The target is a bacterial mannose-1-phosphate guanylyltransferase 1: MESSQNGIYLEVGKRPWGEYYVLQDEEYFKLKKIVVNPGQRLSYQYHFKRQEFWTVVKGNAVVTLEGEEHLLGYGESIFIPREAKHRIENRSSETLEFVEVQTGSYFGEDDIVRIEDDYQRD

The starting design is a 79-residue minibinder: QEEDEKEILYLIIIVKQIIKVLVENPDAYDRNGLLRMKLSEEGGRYYLKLRFYDGRIIEVSARSADELIEKVEKELSKQ

Computed backbone of the complex, before any changes:
Amino acid sequence: MESSQNGIYLEVGKRPWGEYYVLQDEEYFKLKKIVVNPGQRLSYQYHFKRQEFWTVVKGNAVVTLEGEEHLLGYGESIFIPREAKHRIENRSSETLEFVEVQTGSYFGEDDIVRIEDDYQRD
Amino acid sequence: QEEDEKEILYLIIIVKQIIKVLVENPDAYDRNGLLRMKLSEEGGRYYLKLRFYDGRIIEVSARSADELIEKVEKELSKQ
């Protein structure tokens, strides 16, 4: 008998830069909490069928959106339109946590085009 | 600890509702749409600032999530 290790999360996953926790997964709406380890960053990417809203809930983020950097602290959000190139970075020695809300017609990872990836996952 | 998790979840609920309002307003998308948002709380009152690509700023506050969302909807309908 395996006990649940996810708690309130629908899914928990690990990535080279940290981990993610899926809170809701609905037809037109997906909600994740994403944890980025100190000094790590996600790929610079875009996608066609969804937009994303990122809200910082712990630490500080540097978000690159269409080549411009934005600094986000607790309670601050940035909107990522369809096809906009974006990346989030944790340039600090503390953990970064943010909430990602995805809206749109399709949330599959085969909709993602990675431009730069520190871990060469493309 | 437990209180921090509840605060984060409530913040997420408010953000989720604001996003649903924005998604239902086509003028809120893309180059003329929302760029940044800030939600904060002080003394039991929520403060929300929306900044759009065209420089428009919406600032509203309320003591409840429902009232805050209603005010955002009202401000968006002015355009």
């Amino acid at each position: 008998m395996e006990s649940s290790q996810n708690g309130i999360y629908l899914e928990v996953g690990k990535r080279p830069w940290g981990e993610y926790y899926v809170l809701q997964d609905e037809e037109y709406f997906k909600l994740k909490k994403i944890v980025v380890n100190p000094g790590q960053r996600l790929s610079y990417q875009y996608h066609f069928k969804r937009q994303e809203f990122w809200t910082v809930v712990k630490g500080n983020a540097v978000v690159t959106l269409e080549g411009e950097e934005h600094l986000l602290g607790y309670g601050e959000s940035i909107f990522i339109p369809r096809e906009a190139k974006h990346r989030i970075e944790n340039r600090s020695s503390e953990t970064l946590e943010f909430v990602e809300v995805q809206t749109g017609s399709y949330f599959g990872e085969d909709d993602i085009v990675r431009i730069e990836d520190d871990y060469q996952r493309d | 600890q437990e209180e921090d998790e509840k605060e984060i979840l409530y913040l997420i609920i408010i953000v989720k509702q604001i996003i649903k309002v924005l998604v239902e307003n086509p003028d809120a998308y893309d180059r003329n749409g929302l760029l940044r948002m800030k939600l904060s709380e002080e003394g039991g009152r929520y403060y929300l600032k929306l900044r759009f690509y065209d420089g428009r700023i919406i600032e509203v506050s309320a003591r409840s999530a429902d009232e805050l969302i209603e005010k955002v909807e009202k401000e968006l309908s002015k355009q």

The site is built mostly from β-strands. The binder's first helix lies across a hydrophobic face that includes target Phe53, Val57, Val99 and Val101. A loop then passes target Phe79, and the binder's first strand pairs with the target backbone at Gly75, Ser77 and Phe79.

All structures and binding outcomes here are computed, and none comes from an experiment. Each mutation is made in the binder, on the best design so far, called the template.

## Mutant 1: Leu35Ala

What does Leu35Ala do in the first strand? Predicted binding is about the same, and the template stays. Alanine gives up leucine's packing against target His70 but keeps the backbone hydrogen bond to target Phe79, suggesting that the backbone matters more here than the side chain.

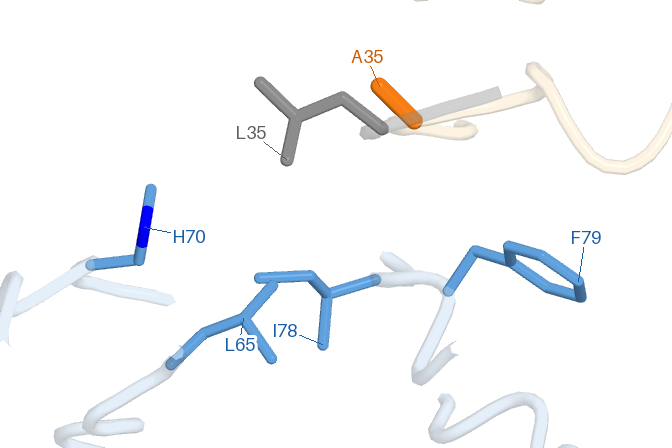
Leu35Ala is shown with the old side chain in gray, the new in orange, and target Leu65, His70, Ile78 and Phe79 in blue. Throughout, dashed lines are the polar contacts of just the one model drawn; a bond that most other predictions lack is treated as absent in the text.

## Mutant 2: Met37Glu

How does Met37Glu, on the same strand, fare? It is predicted to bind far more weakly. Methionine rests against target Ser77 and pairs with its backbone, whereas the mutant cannot be placed reliably on the target. Burying a charge at this junction is probably costly.

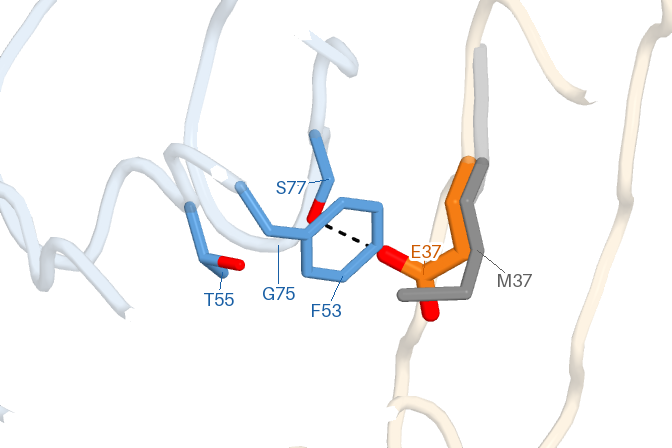
Met37Glu is shown with target Phe53, Thr55, Gly75 and Ser77.

## Mutant 3: Leu22His

What follows from Leu22His in the first helix? The mutation is computed to be unfavorable. Leucine only grazes target Phe53, while histidine hydrogen-bonds to target Gln51 and Thr103. However, binder Val23 loses target Thr103, and the new bonds may not repay the cost of stripping water from histidine.

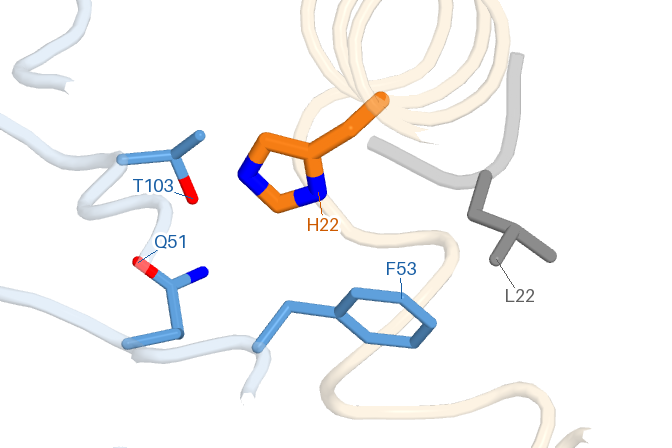
Leu22His appears beside target Gln51, Phe53 and Thr103.

## Mutant 4: Tyr10Glu

Does Tyr10Glu, earlier in that helix, change anything? The mutant is predicted to bind more tightly and becomes the template. Neither residue has a lasting contact with the target, so the contacts do not explain the gain.

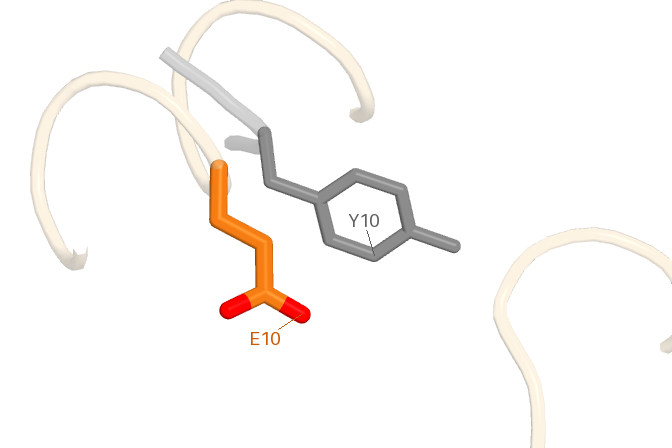
Tyr10Glu is shown with no target residue near enough to draw.

## Mutant 5: Leu22Phe

What happens when Leu22Phe puts a nonpolar ring on the helix? The mutant is roughly level by the score and is not kept. In this template leucine lies against target Phe53, and phenylalanine makes no persistent contact, so that packing seems dispensable.

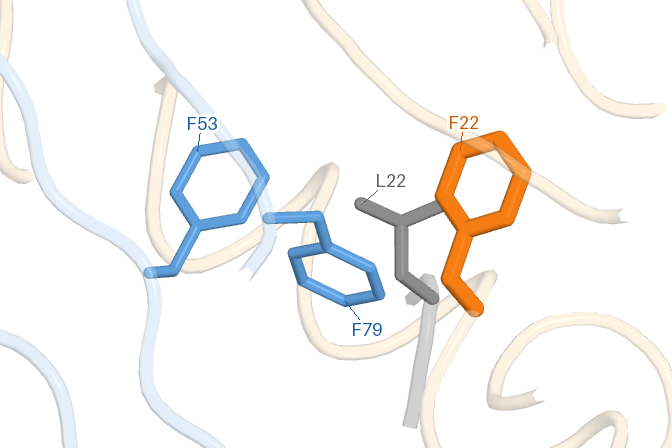
Leu22Phe is drawn with target Phe53 and Phe79.

## Mutant 6: Arg31Tyr

How does the loop respond to Arg31Tyr? The mutant is inferior by the score. Arginine leans on target Pro81 and hydrogen-bonds to the backbone of target Arg82 and Glu83. Tyrosine holds none of these contacts, plausibly because it lacks arginine's flexible reach and multiple hydrogen-bond donors.

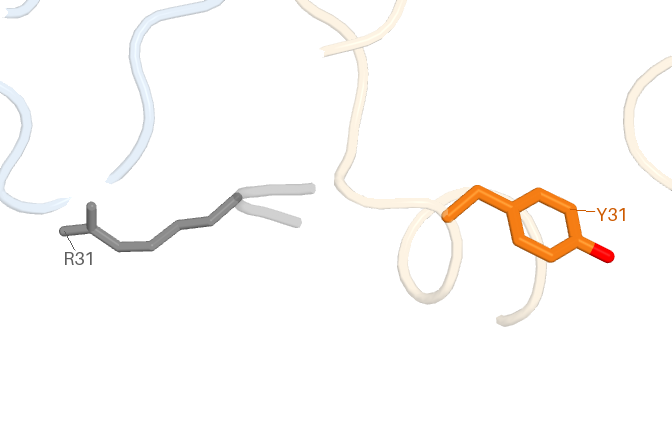
Arg31Tyr is shown with the old binder laid onto the new pose and no target residue close enough to draw.

## Mutant 7: Met37Tyr

What is the effect of Met37Tyr in the strand? It is computed to be strongly unfavorable. Methionine's packing and backbone bond with target Ser77 give way to a complex with no dependable arrangement. Since glutamate does likewise, the position may exclude both bulk and polarity.

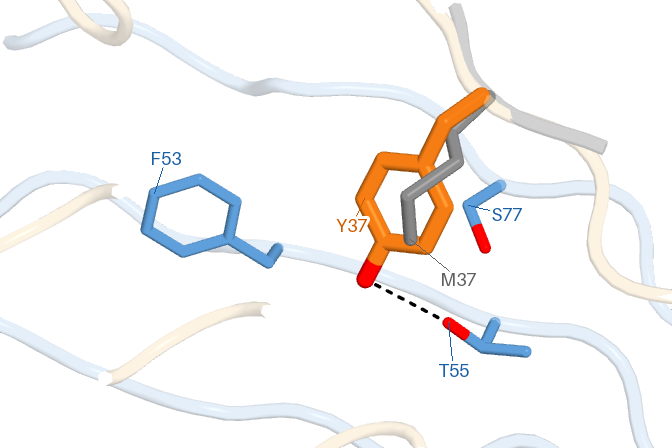
Met37Tyr appears with target Phe53, Thr55 and Ser77.

## Mutant 8: Asp30Asn/Leu34Tyr

What comes of the loop pair Asp30Asn/Leu34Tyr? This mutant is predicted to bind more weakly. Position 30 skims target Phe79 before and after, while position 34 moves from target Phe53 to target Leu65 and His70. Binder Glu5 also newly reaches target Tyr9 and Lys33, suggesting a shifted pose. Neither mutation can be blamed alone.

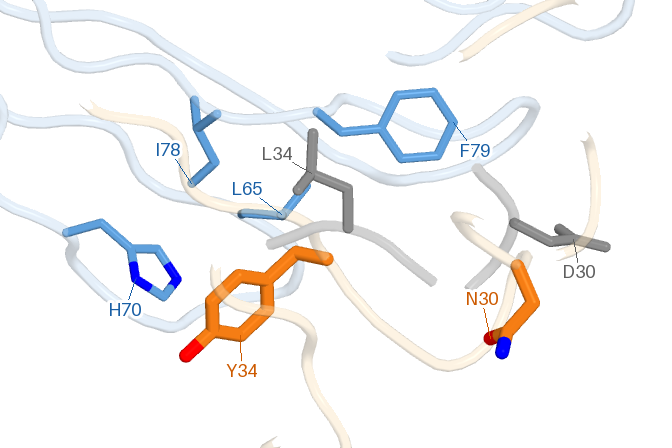
Asp30Asn/Leu34Tyr is shown with target Leu65, His70, Ile78 and Phe79, the old binder laid onto the new pose.

## Mutant 9: Leu39Gly

Where does Leu39Gly, further along the strand, leave the design? It is far inferior by the score. The backbone hydrogen bond to target Gly75 survives, and binder Lys20 parting from target Phe29 hardly explains so large a drop. Glycine may loosen the strand or deprive the binder's own fold of packing.

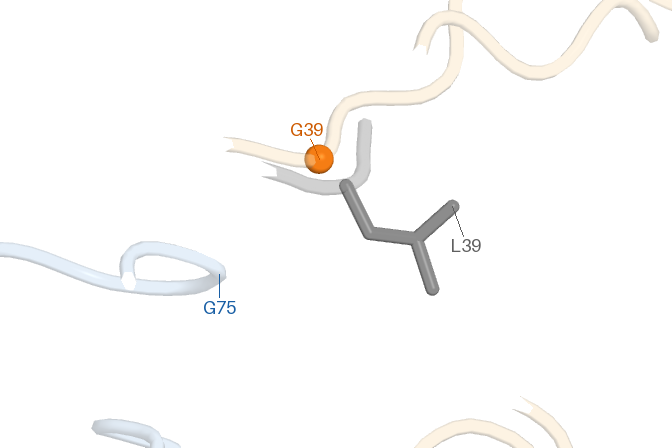
Leu39Gly is drawn beside target Gly75.

## Mutant 10: Met37Leu

How does the strand take Met37Leu? The mutant is predicted to bind more weakly, though the loss is smaller than with glutamate or tyrosine. Leucine keeps the contacts with target Ser77 and adds target Phe53, while binder Lys20 loses target Phe29. All three replacements fit a preference for a slim, unbranched, nonpolar chain.

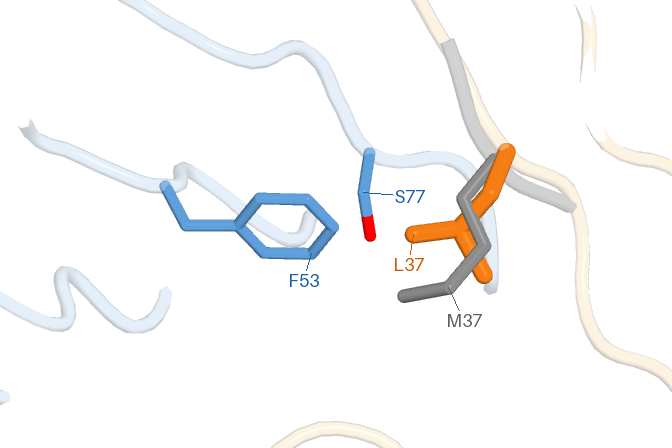
Met37Leu is shown with target Phe53 and Ser77.

## Mutant 11: Arg36Gln

What does Arg36Gln do next door? It is computed to be highly unfavorable. Arginine forms a salt bridge with target Glu76, hydrogen-bonds to the backbone of target Leu71, and lies against target Leu72 and Ile78. Glutamine retains only the Ile78 contact and adds a hydrogen bond to target His70. Binder Lys38 takes over the salt bridge, so a nearby positive charge alone is apparently not enough.

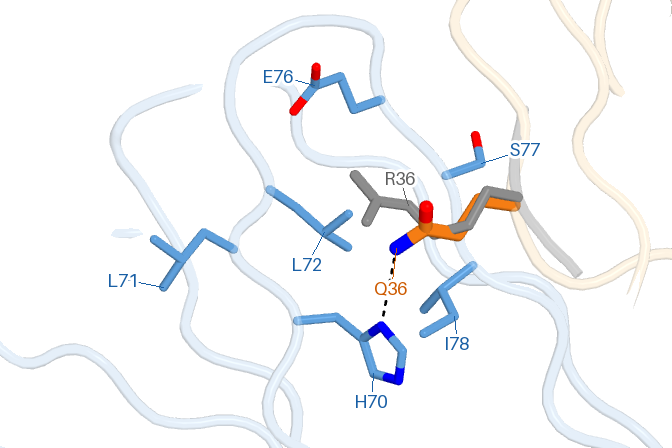
Arg36Gln appears among target His70, Leu71, Leu72, Glu76, Ser77 and Ile78.

## Mutant 12: Glu3Pro/Ile8Lys

How does Glu3Pro/Ile8Lys, near the N-terminus, compare? It is superior by the score and becomes the template. In the opening loop, proline meets target Tyr74, where glutamate had no stable partner. On the helix, lysine trades isoleucine's contact with target Val57 for a salt bridge to target Glu97 and packing against target Lys58, despite their like charges. Binder Leu11 also gains target Gly75. Either mutation, or both, could supply the benefit.

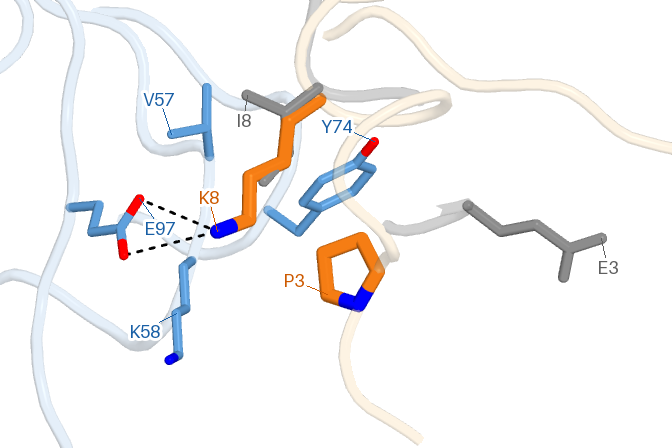
Glu3Pro/Ile8Lys is drawn with target Val57, Lys58, Tyr74 and Glu97.

## Mutant 13: Ile19Met

What results from Ile19Met in the helix? Binding is predicted to be weaker. Methionine keeps isoleucine's contacts with target Phe53 and Val101 and also reaches target Phe79, so the contacts do not account for the loss. The stiffer, branched isoleucine may fit this patch more snugly.

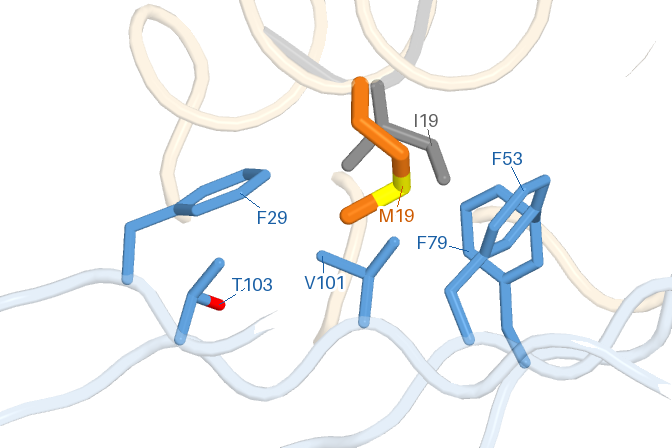
Ile19Met is shown with target Phe29, Phe53, Phe79, Val101 and Thr103.

## Mutant 14: Pro3Phe

What about Pro3Phe in the opening loop? The mutation is computed to be unfavorable. Proline's contact with target Tyr74 disappears, and phenylalanine finds no lasting substitute. Proline's rigidity may hold the loop against that ring.

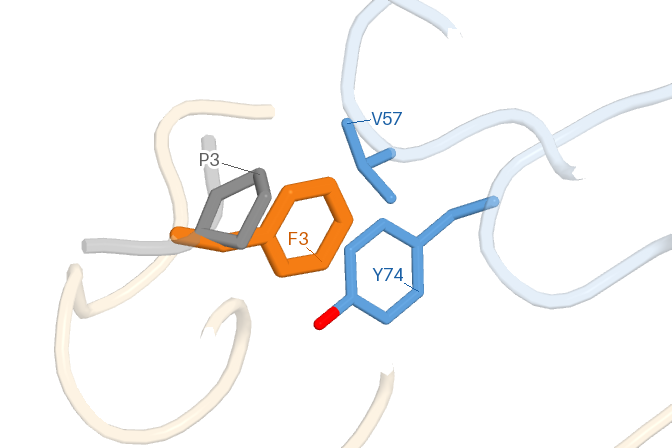
Pro3Phe appears with target Val57 and Tyr74.

## Mutant 15: Tyr29Met

How does Tyr29Met fare in the loop after the helix? It is predicted to bind more tightly and becomes the template. Tyrosine hydrogen-bonds to target Gln51 and touches target Phe79, whereas methionine settles against both target Phe53 and Phe79. Binder Arg31 also gains a salt bridge to target Glu66 and a hydrogen bond to the backbone of target Arg82. A flexible nonpolar chain may suit the aromatic pair and let the loop seat better.

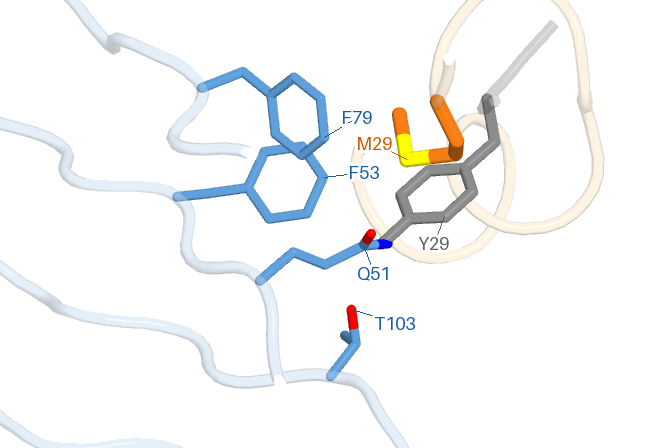
Tyr29Met is drawn with target Gln51, Phe53, Phe79 and Thr103.

## Mutant 16: Leu9Ala

What does Leu9Ala do in the helix? It is computed to be about neutral, and the template stays. Neither side chain engages the target steadily, which fits the outcome.

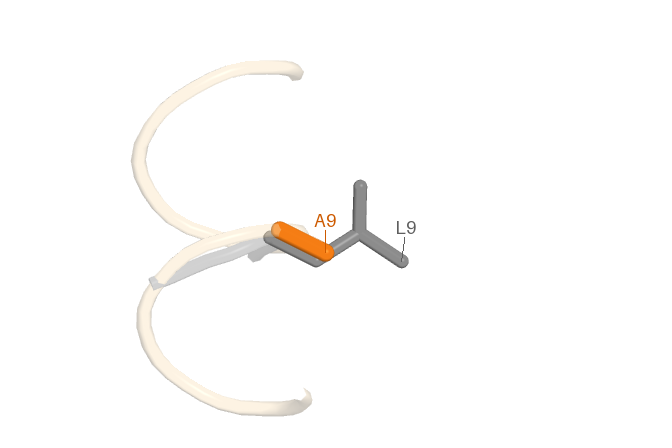
Leu9Ala is shown with no target residue near enough to draw.

## Mutant 17: Glu7Arg

What follows when Glu7Arg reverses a charge on the helix? Predicted binding is essentially unchanged, and the mutation is not kept. The backbone of binder Glu7 hydrogen-bonds to target Tyr74, while arginine only brushes that residue, so the bond seems to add little.

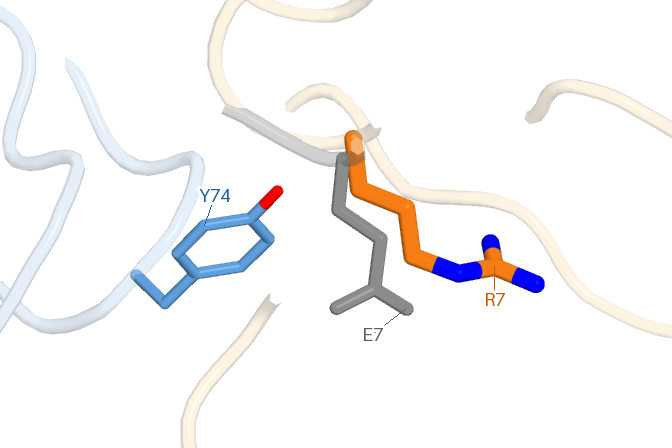
Glu7Arg appears beside target Tyr74.

## The resulting design

The best design is mutant 15, which carries Glu3Pro/Ile8Lys/Tyr10Glu/Tyr29Met. It is predicted to bind far more tightly than the start, and its interface is modelled with confidence.

Its sequence is: QEPDEKEKLELIIIVKQIIKVLVENPDAMDRNGLLRMKLSEEGGRYYLKLRFYDGRIIEVSARSADELIEKVEKELSKQ

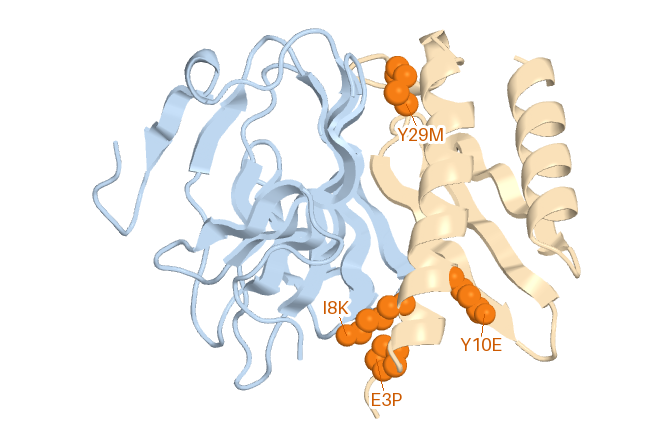
The whole final complex is shown with the target in pale blue, the binder in pale orange and the changed side chains as orange spheres.

The predictions favor a binder strand that pairs through positions 35, 37 and 39 with target Phe79, Ser77 and Gly75. On it they favor arginine at 36 for target Glu76 and Leu71, slender methionine at 37, and leucine over glycine at 39. Over the hydrophobic patch around target Phe53, they prefer branched isoleucine at 19 and flexible methionine at 29, with arginine at 31 reaching the target's loops. Near the N-terminus they favor proline at 3 against target Tyr74 together with lysine at 8 near target Glu97, as well as glutamate at 10 for reasons the contacts leave open.

Binder positions 7, 9 and 35 tolerate the replacements tried. The predictions argue against charge, rings or branching at 37, glutamine at 36, histidine at 22, aromatic replacements at 3 and 31, and the Asp30Asn/Leu34Tyr pair. They also caution against judging a side chain by added contacts, since leucine at 37 and methionine at 19 each touch more of the target yet are predicted to weaken binding.